Student: What is the target, and where does the binder sit?

Tutor: It is a bacterial protein containing a transcriptional coactivator p15 (PC4) C-terminal domain. The site spans strands, helices and nearby loops, with a hydrophobic middle and polar edges. Every structure and outcome here comes from computational prediction, not measurement.

Student: The target sequence is: MSDTKKPAAKVTLYPVTAAIWRNQNPSGVFYSVTFERSFKDDAGKWQSASTFNANDLLLLAKVADQAHSEIFKLRAKDRQADQTDEDAA

The starting design, a 93-residue minibinder, is: SEDEIMALKNFLKQIRKIIRQARRILKAAAKAIKDAKKKDGDDDDDIKAVYKKFGFKNEDDLKLAIQGLAKLERLERRLERELRALEEEEESS

Co-folded model of the target and the binder:
Amino acid sequence: MSDTKKPAAKVTLYPVTAAIWRNQNPSGVFYSVTFERSFKDDAGKWQSASTFNANDLLLLAKVADQAHSEIFKLRAKDRQADQTDEDAA
Amino acid sequence: SEDEIMALKNFLKQIRKIIRQARRILKAAAKAIKDAKKKDGDDDDDIKAVYKKFGFKNEDDLKLAIQGLAKLERLERRLERELRALEEEEESS
């Protein structure tokens, strides 16, 4: 509760979402990913699951591929931020 | 770099978990369809019931799910190649 963390990025192709998380340790930054499926329960409420229906597998593959590309984009942004330090003068 | 290696290992772990789930689902579906055909031959209602049990409208949905697993397996192999290349780079420097 006291440590609410937001993902650095999300990739969503309904009902599948990949959340990309920025993690930092003494050796640097790394990005992790989690995958969820959204569904409505019998009461009409939205729920999430970490399991997938067979019908979602092609879409899940597309989301995973896009998440991979997004992680590379985030790493590239981090490298560009380091390279612009020489413009601080 | 160590950071990139850690990120790839984590991503690969998640992809492998998904592939394992997908393989279990599709193996169970394939077995159930094979068993139903063996028992009833071409009884369309029994075959339709098996597809419906796994959330498929028909065989086309199963084919799409198989394509999804194949795409995930290709991504896994790409991630493995990328990880190996980074590990070799780290060993050489």
């Amino acid at each position: 509760m006291s440590d609410t963390k937001k993902p650095a990025a999300k990739v969503t192709l309904y009902p599948v979402t990949a959340a990309i998380w920025r993690n930092q340790n003494p050796s640097g930054v790394f990005y992790s990913v989690t995958f969820e499926r959204s569904f409505k329960d019998d009461a009409g409420k939205w729920q999430s699951a970490s399991t997938f229906n067979a019908n979602d597998l092609l879409l899940l593959a597309k989301v995973a591929d896009q998440a991979h590309s997004e992680i590379f984009k985030l790493r590239a942004k981090d490298r560009q931020a380091d390279q612009t330090d020489e413009d601080a003068a | 770099s160590e950071d990139e290696i850690m990120a790839l290992k984590n991503f690969l772990k998640q992809i492998r978990k998904i592939i394992r789930q997908a393989r279990r689902i599709l193996k169970a579906a394939a077995k159930a369809i094979k068993d139903a055909k063996k028992k009833d031959g071409d009884d369309d209602d029994d075959i339709k019931a098996v597809y419906k049990k796994f959330g498929f409208k028909n065989e086309d949905d199963l084919k799409l799910a198989i394509q999804g697993l194949a795409k995930l397996e290709r991504l896994e192999r790409r991630l493995e190649r990328e990880l190996r290349a980074l590990e070799e780079e780290e060993e050489s420097s």

Binder Phe11, in helix 1, rests against target Val33, Phe35, Ala67 and His68. What would you expect from the mutation F11L?

Tutor: Expect roughly unchanged binding. Leucine keeps those partners except Ala67, so a smaller hydrophobic side chain seems adequate. Only improvements are carried forward, so the start remains our working design.

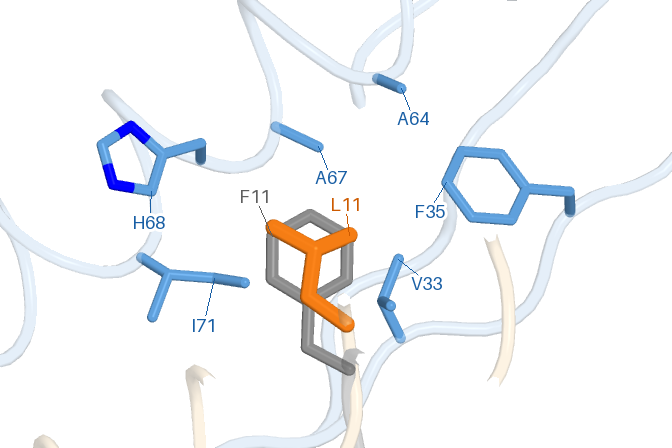
F11L, with the old side chain gray, the new one orange, and target Val33, Phe35, Ala64, Ala67, His68 and Ile71 blue. The close-ups each come from a single predicted structure, whose polar contacts are dashed; a bond that most other predictions lack is treated as absent in the text.

Student: Binder Gln21, in helix 1, grazes target Ser50, Thr51 and Phe52. What is the net effect of Q21E?

Tutor: No net effect is predicted. Glutamate has no steady target contact, and there was probably little to lose.

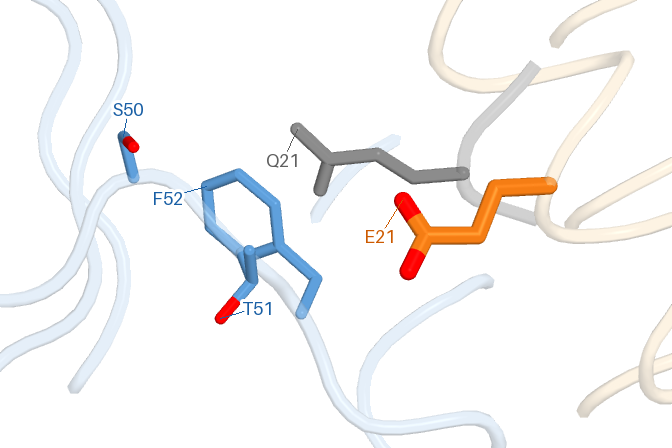
Q21E beside target Ser50, Thr51 and Phe52.

Student: Say we put E2H into helix 1, where the glutamate brushes target Ser27. Gain, loss, or no real change?

Tutor: No real change in predicted binding. Histidine meets that serine just as lightly.

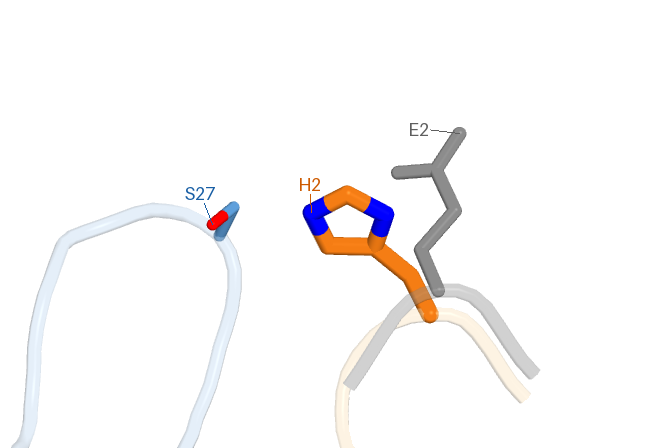
E2H beside target Ser27.

Student: Binder Ala65, in helix 3, just reaches target Ala54 and Leu57. Is the effect of A65R on affinity positive, negative, or null?

Tutor: Negative, as modelled. Arginine lies against target Ala54 and Asn55 and hydrogen-bonds to the latter. Accommodating a long, charged side chain here may cost more than those contacts return.

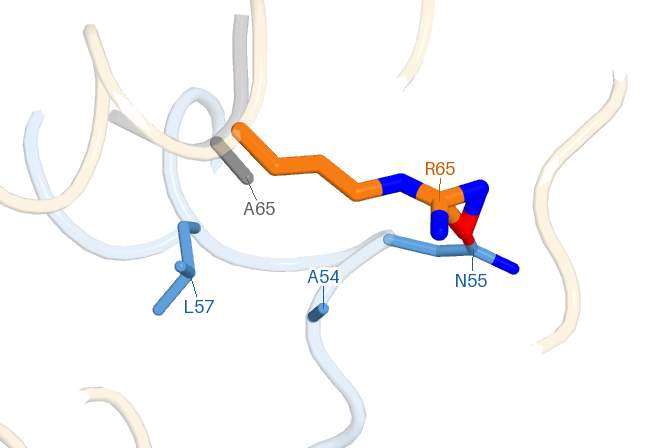
A65R with target Ala54, Asn55 and Leu57.

Student: Binder Gly68, also in helix 3, skims target Leu57, Leu58 and Ala61. What would you expect from G68M?

Tutor: Expect weaker binding, likely. Methionine presses against all three, and binder Gln21 gains target Thr51, but binder Lys71 loses target Leu58 and Ala61. The added bulk may keep the helix from settling close.

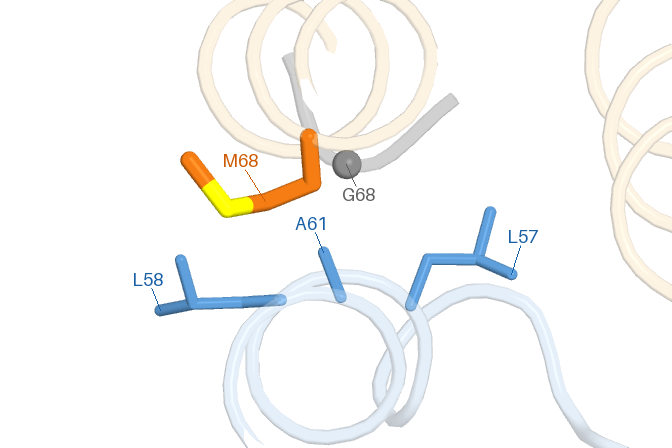
G68M with target Leu57, Leu58 and Ala61.

Student: Binder Asp3, early in helix 1, lightly touches target Asn25, Ser27, Val29 and Phe30. What is the net effect of D3G?

Tutor: A net gain in predicted binding, so this variant becomes the working design. Glycine only grazes target Val29 and Phe30. However, binder Glu2 now rests on target Ser27 with a hydrogen bond, and binder Glu4 forms a salt bridge with target Arg75. Removing the aspartate may let the helix tip adjust so that its neighbors engage.

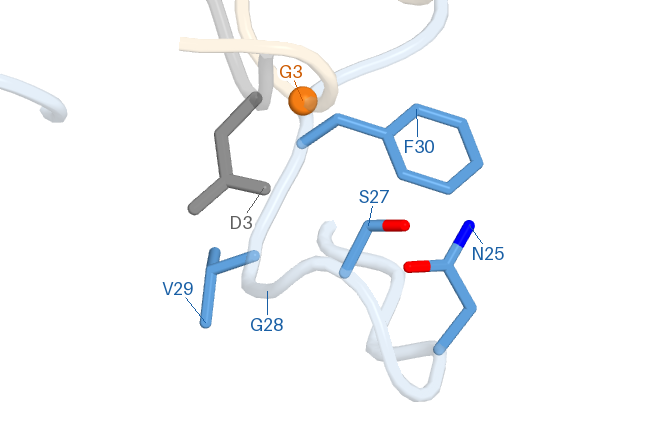
D3G with target Asn25, Ser27, Gly28, Val29 and Phe30.

Student: Binder Phe56, in a loop, lies against target Ala54 and Asn55. Say we introduce F56L. Gain, loss, or no real change?

Tutor: A predicted gain, and the mutation joins the working design. Leucine keeps both partners, while binder Ala65 settles onto target Ala54 and binder Glu2 loses its packing against target Ser27. The smaller side chain may allow a closer fit around the loop.

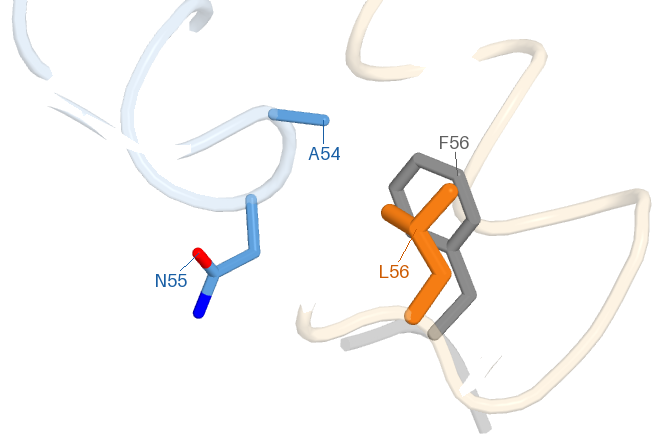
F56L beside target Ala54 and Asn55.

Student: Back to binder Gly68, close to target Leu57, Leu58 and Ala61. Is the effect of G68L positive, negative, or null?

Tutor: Strongly negative in the prediction. Leucine meets target Leu58 and Lys62, and distant contacts shift. Binder Glu4, Met6 and Asn10 lose their packing against target Arg75, Phe30 and Ser32 respectively, while binder Ala7 picks up that phenylalanine. As with methionine, there seems to be too little room, and the branched side chain may disturb how the whole binder sits.

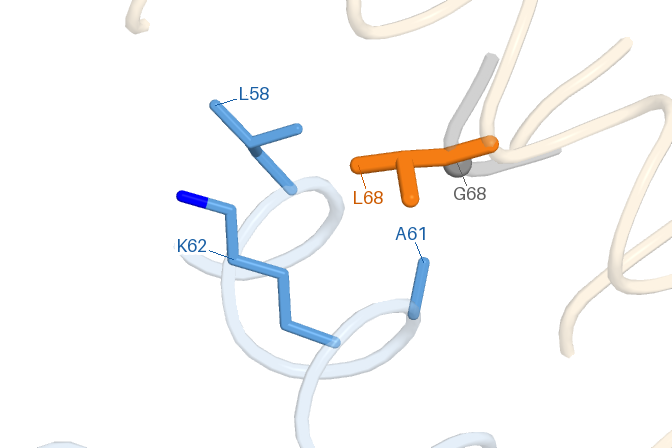
G68L, with the old binder laid onto the new pose, beside target Leu58, Ala61 and Lys62.

Student: Binder Leu75, in helix 3, rests on target Ala64. What would you expect from L75H?

Tutor: Expect about the same binding. Histidine contacts target Asp65 and His68 instead, while binder Phe11 takes up target Ala64. The exchange may simply balance out.

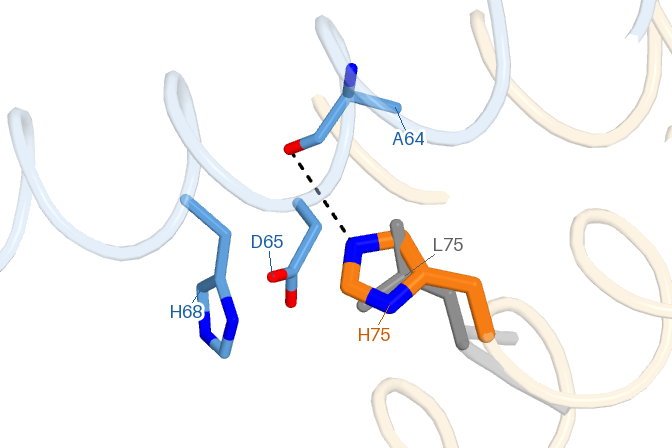
L75H with target Ala64, Asp65 and His68.

Student: Binder Ala7, in helix 1, brushes target Phe30 and Tyr31. What is the net effect of A7G?

Tutor: A net gain in computed binding, so it joins D3G and F56L in the working design. Glycine brushes the same residues, and the contacts don't explain the gain. Glycine usually destabilizes a helix, so this is no general recipe.

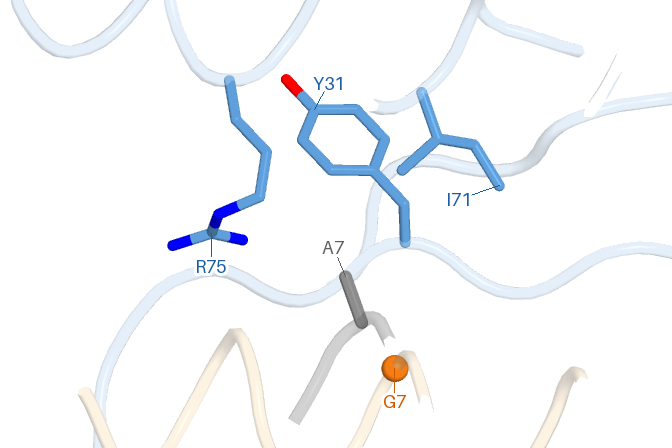
A7G with target Tyr31, Ile71 and Arg75.

Student: Binder Asp46, in helix 2, has no lasting contact with the target. With D46A, is it gain, loss, or no real change?

Tutor: No real change is predicted. Alanine finds no partner either, which suggests this charge matters little to the interface.

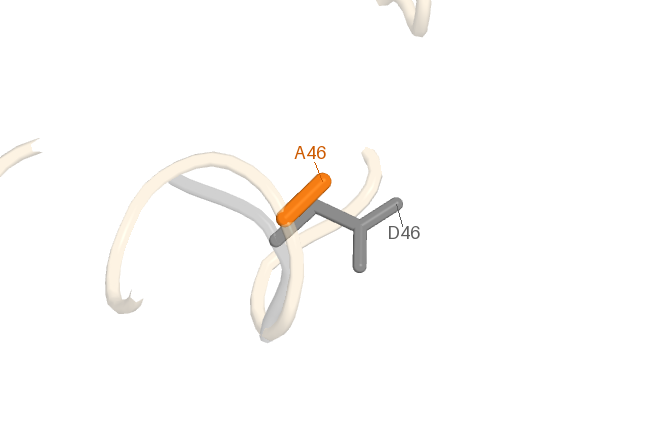
D46A, with no target residue close enough to be drawn.

Student: Binder Ile25, in helix 1, sits against target Asn53 and Ala54. Is the effect of I25L positive, negative, or null?

Tutor: Null, as modelled. The similarly sized leucine keeps both contacts. A backbone hydrogen bond from binder Phe54 to target Asn53 gives way to one from binder Gly55 to target Asn55, perhaps an even trade.

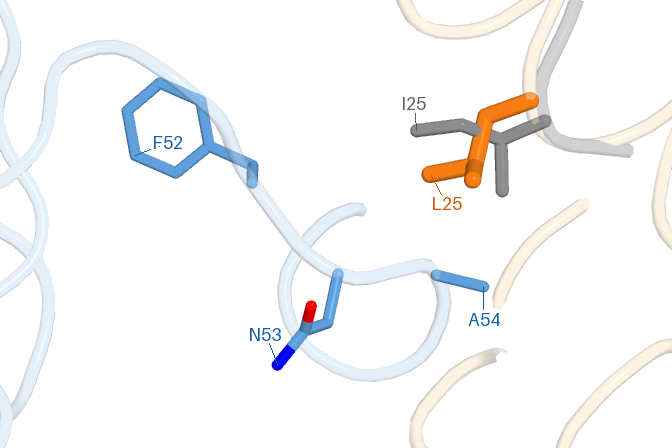
I25L with target Phe52, Asn53 and Ala54.

Student: Binder Gln67, in helix 3, just reaches target Leu58. What would you expect from Q67K?

Tutor: Expect roughly unchanged binding. Lysine leans on that leucine, but target Arg75 loses its hydrogen bond with binder Ser1 and its salt bridge with binder Glu4. These changes may offset one another.

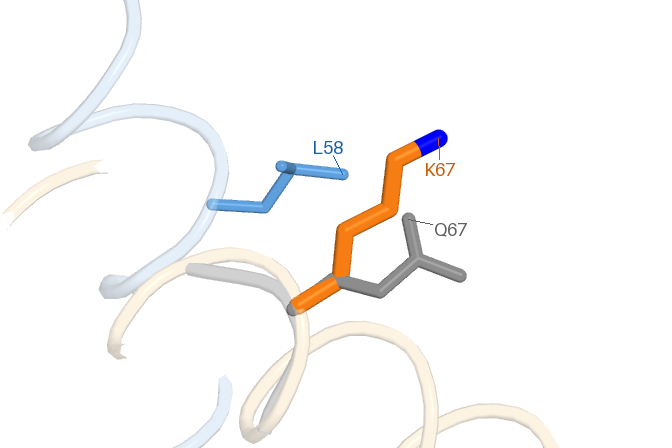
Q67K beside target Leu58.

Student: Binder Phe54, in helix 2, makes that backbone hydrogen bond to target Asn53. What is the net effect of F54L?

Tutor: No net effect on predicted binding. Leucine only grazes target Ala54, and target Asn53 loses both the bond and its contact with binder Ile25. Possibly compensating, binder Gly55 bonds through its backbone to target Asn55, and binder Ala65 meets target Leu57.

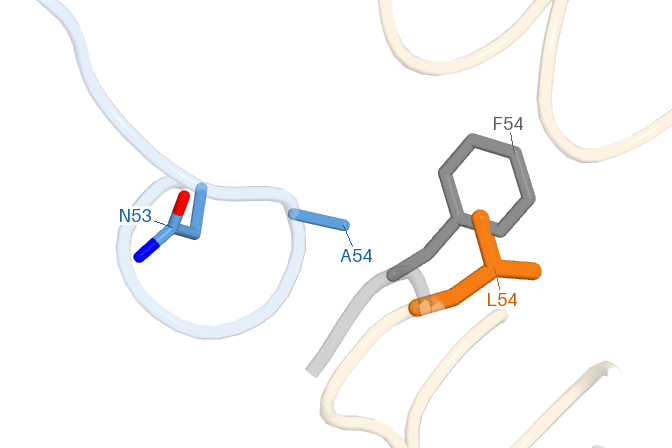
F54L beside target Asn53 and Ala54.

Student: Say we put L64I into helix 3, where the leucine contacts target Leu58. Gain, loss, or no real change?

Tutor: No real change is expected. Isoleucine covers the same residue, so either hydrophobic shape appears to serve.

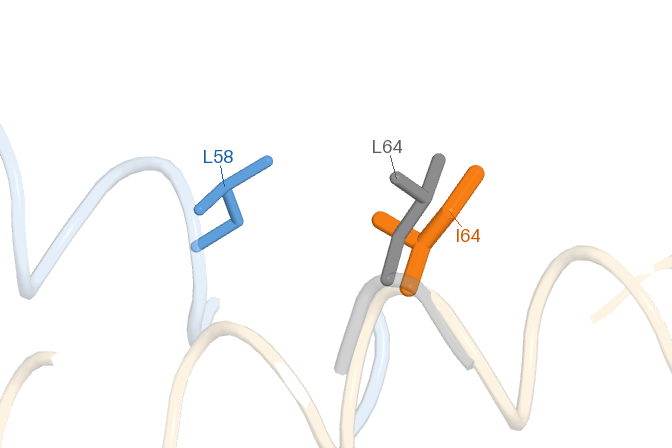
L64I beside target Leu58.

Student: Binder Leu8, in helix 1, has no steady partner on the target. Is the effect of L8I positive, negative, or null?

Tutor: Null in the prediction. Isoleucine has none either, consistent with a conservative swap outside the contact surface.

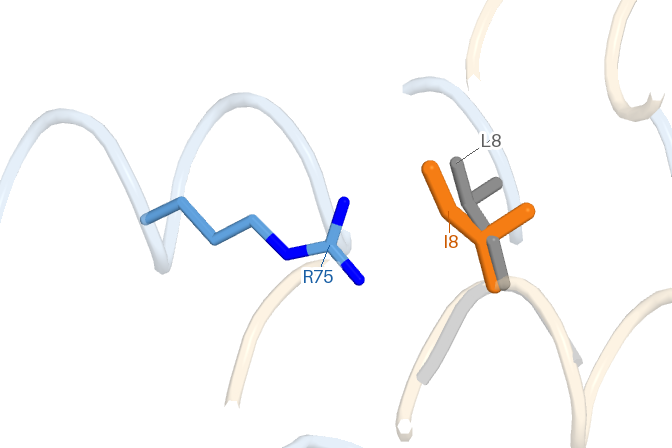
L8I with target Arg75.

Student: Binder Lys71, in helix 3, lies across target Leu58 and Ala61. What would you expect from K71L?

Tutor: Expect much the same binding. Leucine keeps only the alanine contact, so neither the lysine's charge nor its reach seems essential.

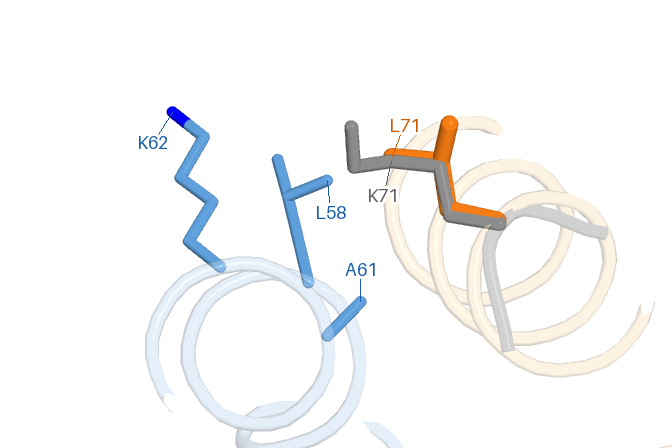
K71L with target Leu58, Ala61 and Lys62.

Student: Binder Gln14, in helix 1, rests on target Val33 and Phe35. What is the net effect of Q14F?

Tutor: A net loss in predicted binding. Phenylalanine keeps only target Phe35, which loses its contact with binder Ile15. Binder Ser1 and Glu4 also lose their bonds to target Arg75, although binder Gly55 gains a backbone hydrogen bond to target Asn55. Even on a hydrophobic patch, a rigid ring may fit less well than a flexible glutamine.

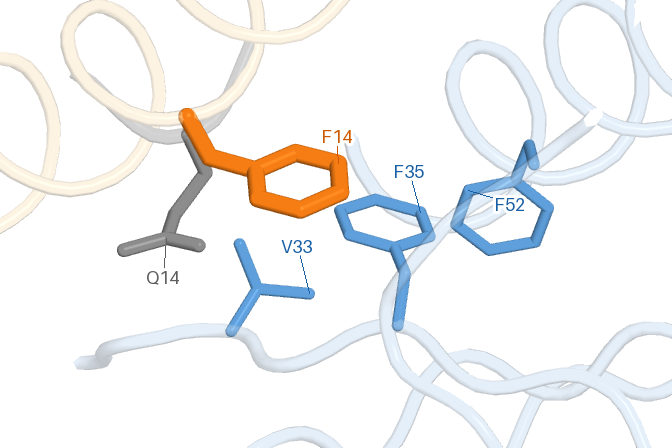
Q14F with target Val33, Phe35 and Phe52.

Student: Which design comes out best overall?

Tutor: The variant carrying D3G, F56L and A7G. Its predicted binding is far better than that of the start, and its interface is modelled with confidence.

Its sequence is: SEGEIMGLKNFLKQIRKIIRQARRILKAAAKAIKDAKKKDGDDDDDIKAVYKKFGLKNEDDLKLAIQGLAKLERLERRLERELRALEEEEESS

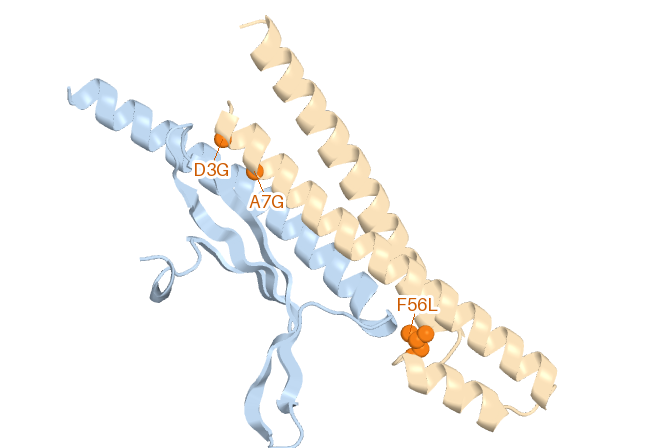
The whole final complex, target pale blue and binder pale orange, with orange spheres marking the changes D3G, A7G and F56L.

Student: So what does this target want from a binder?

Tutor: The predictions favor two helices covering its hydrophobic surface. In helix 1, binder Phe11, Ile15 and Ile18 gather around target Phe35, joined by flexible binder Gln14, while binder Ala22 and Leu26 cover target Leu57. In helix 3, binder Leu64, Leu72 and Leu75 meet target Leu58, Ala61 and Ala64. Similar hydrophobic side chains are tolerated at binder positions 11, 25 and 64. Polar groups serve the edges, where binder Ser1 and Glu4 pair with target Arg75, binder Glu2 with target Ser27, and binder Glu82 with target His68.

They also favor trimming bulk in particular places: glycine at binder positions 3 and 7, and leucine at 56. They favor keeping binder Ala65 and Gly68 small, and avoiding phenylalanine at 14, arginine at 65, and methionine or especially leucine at 68.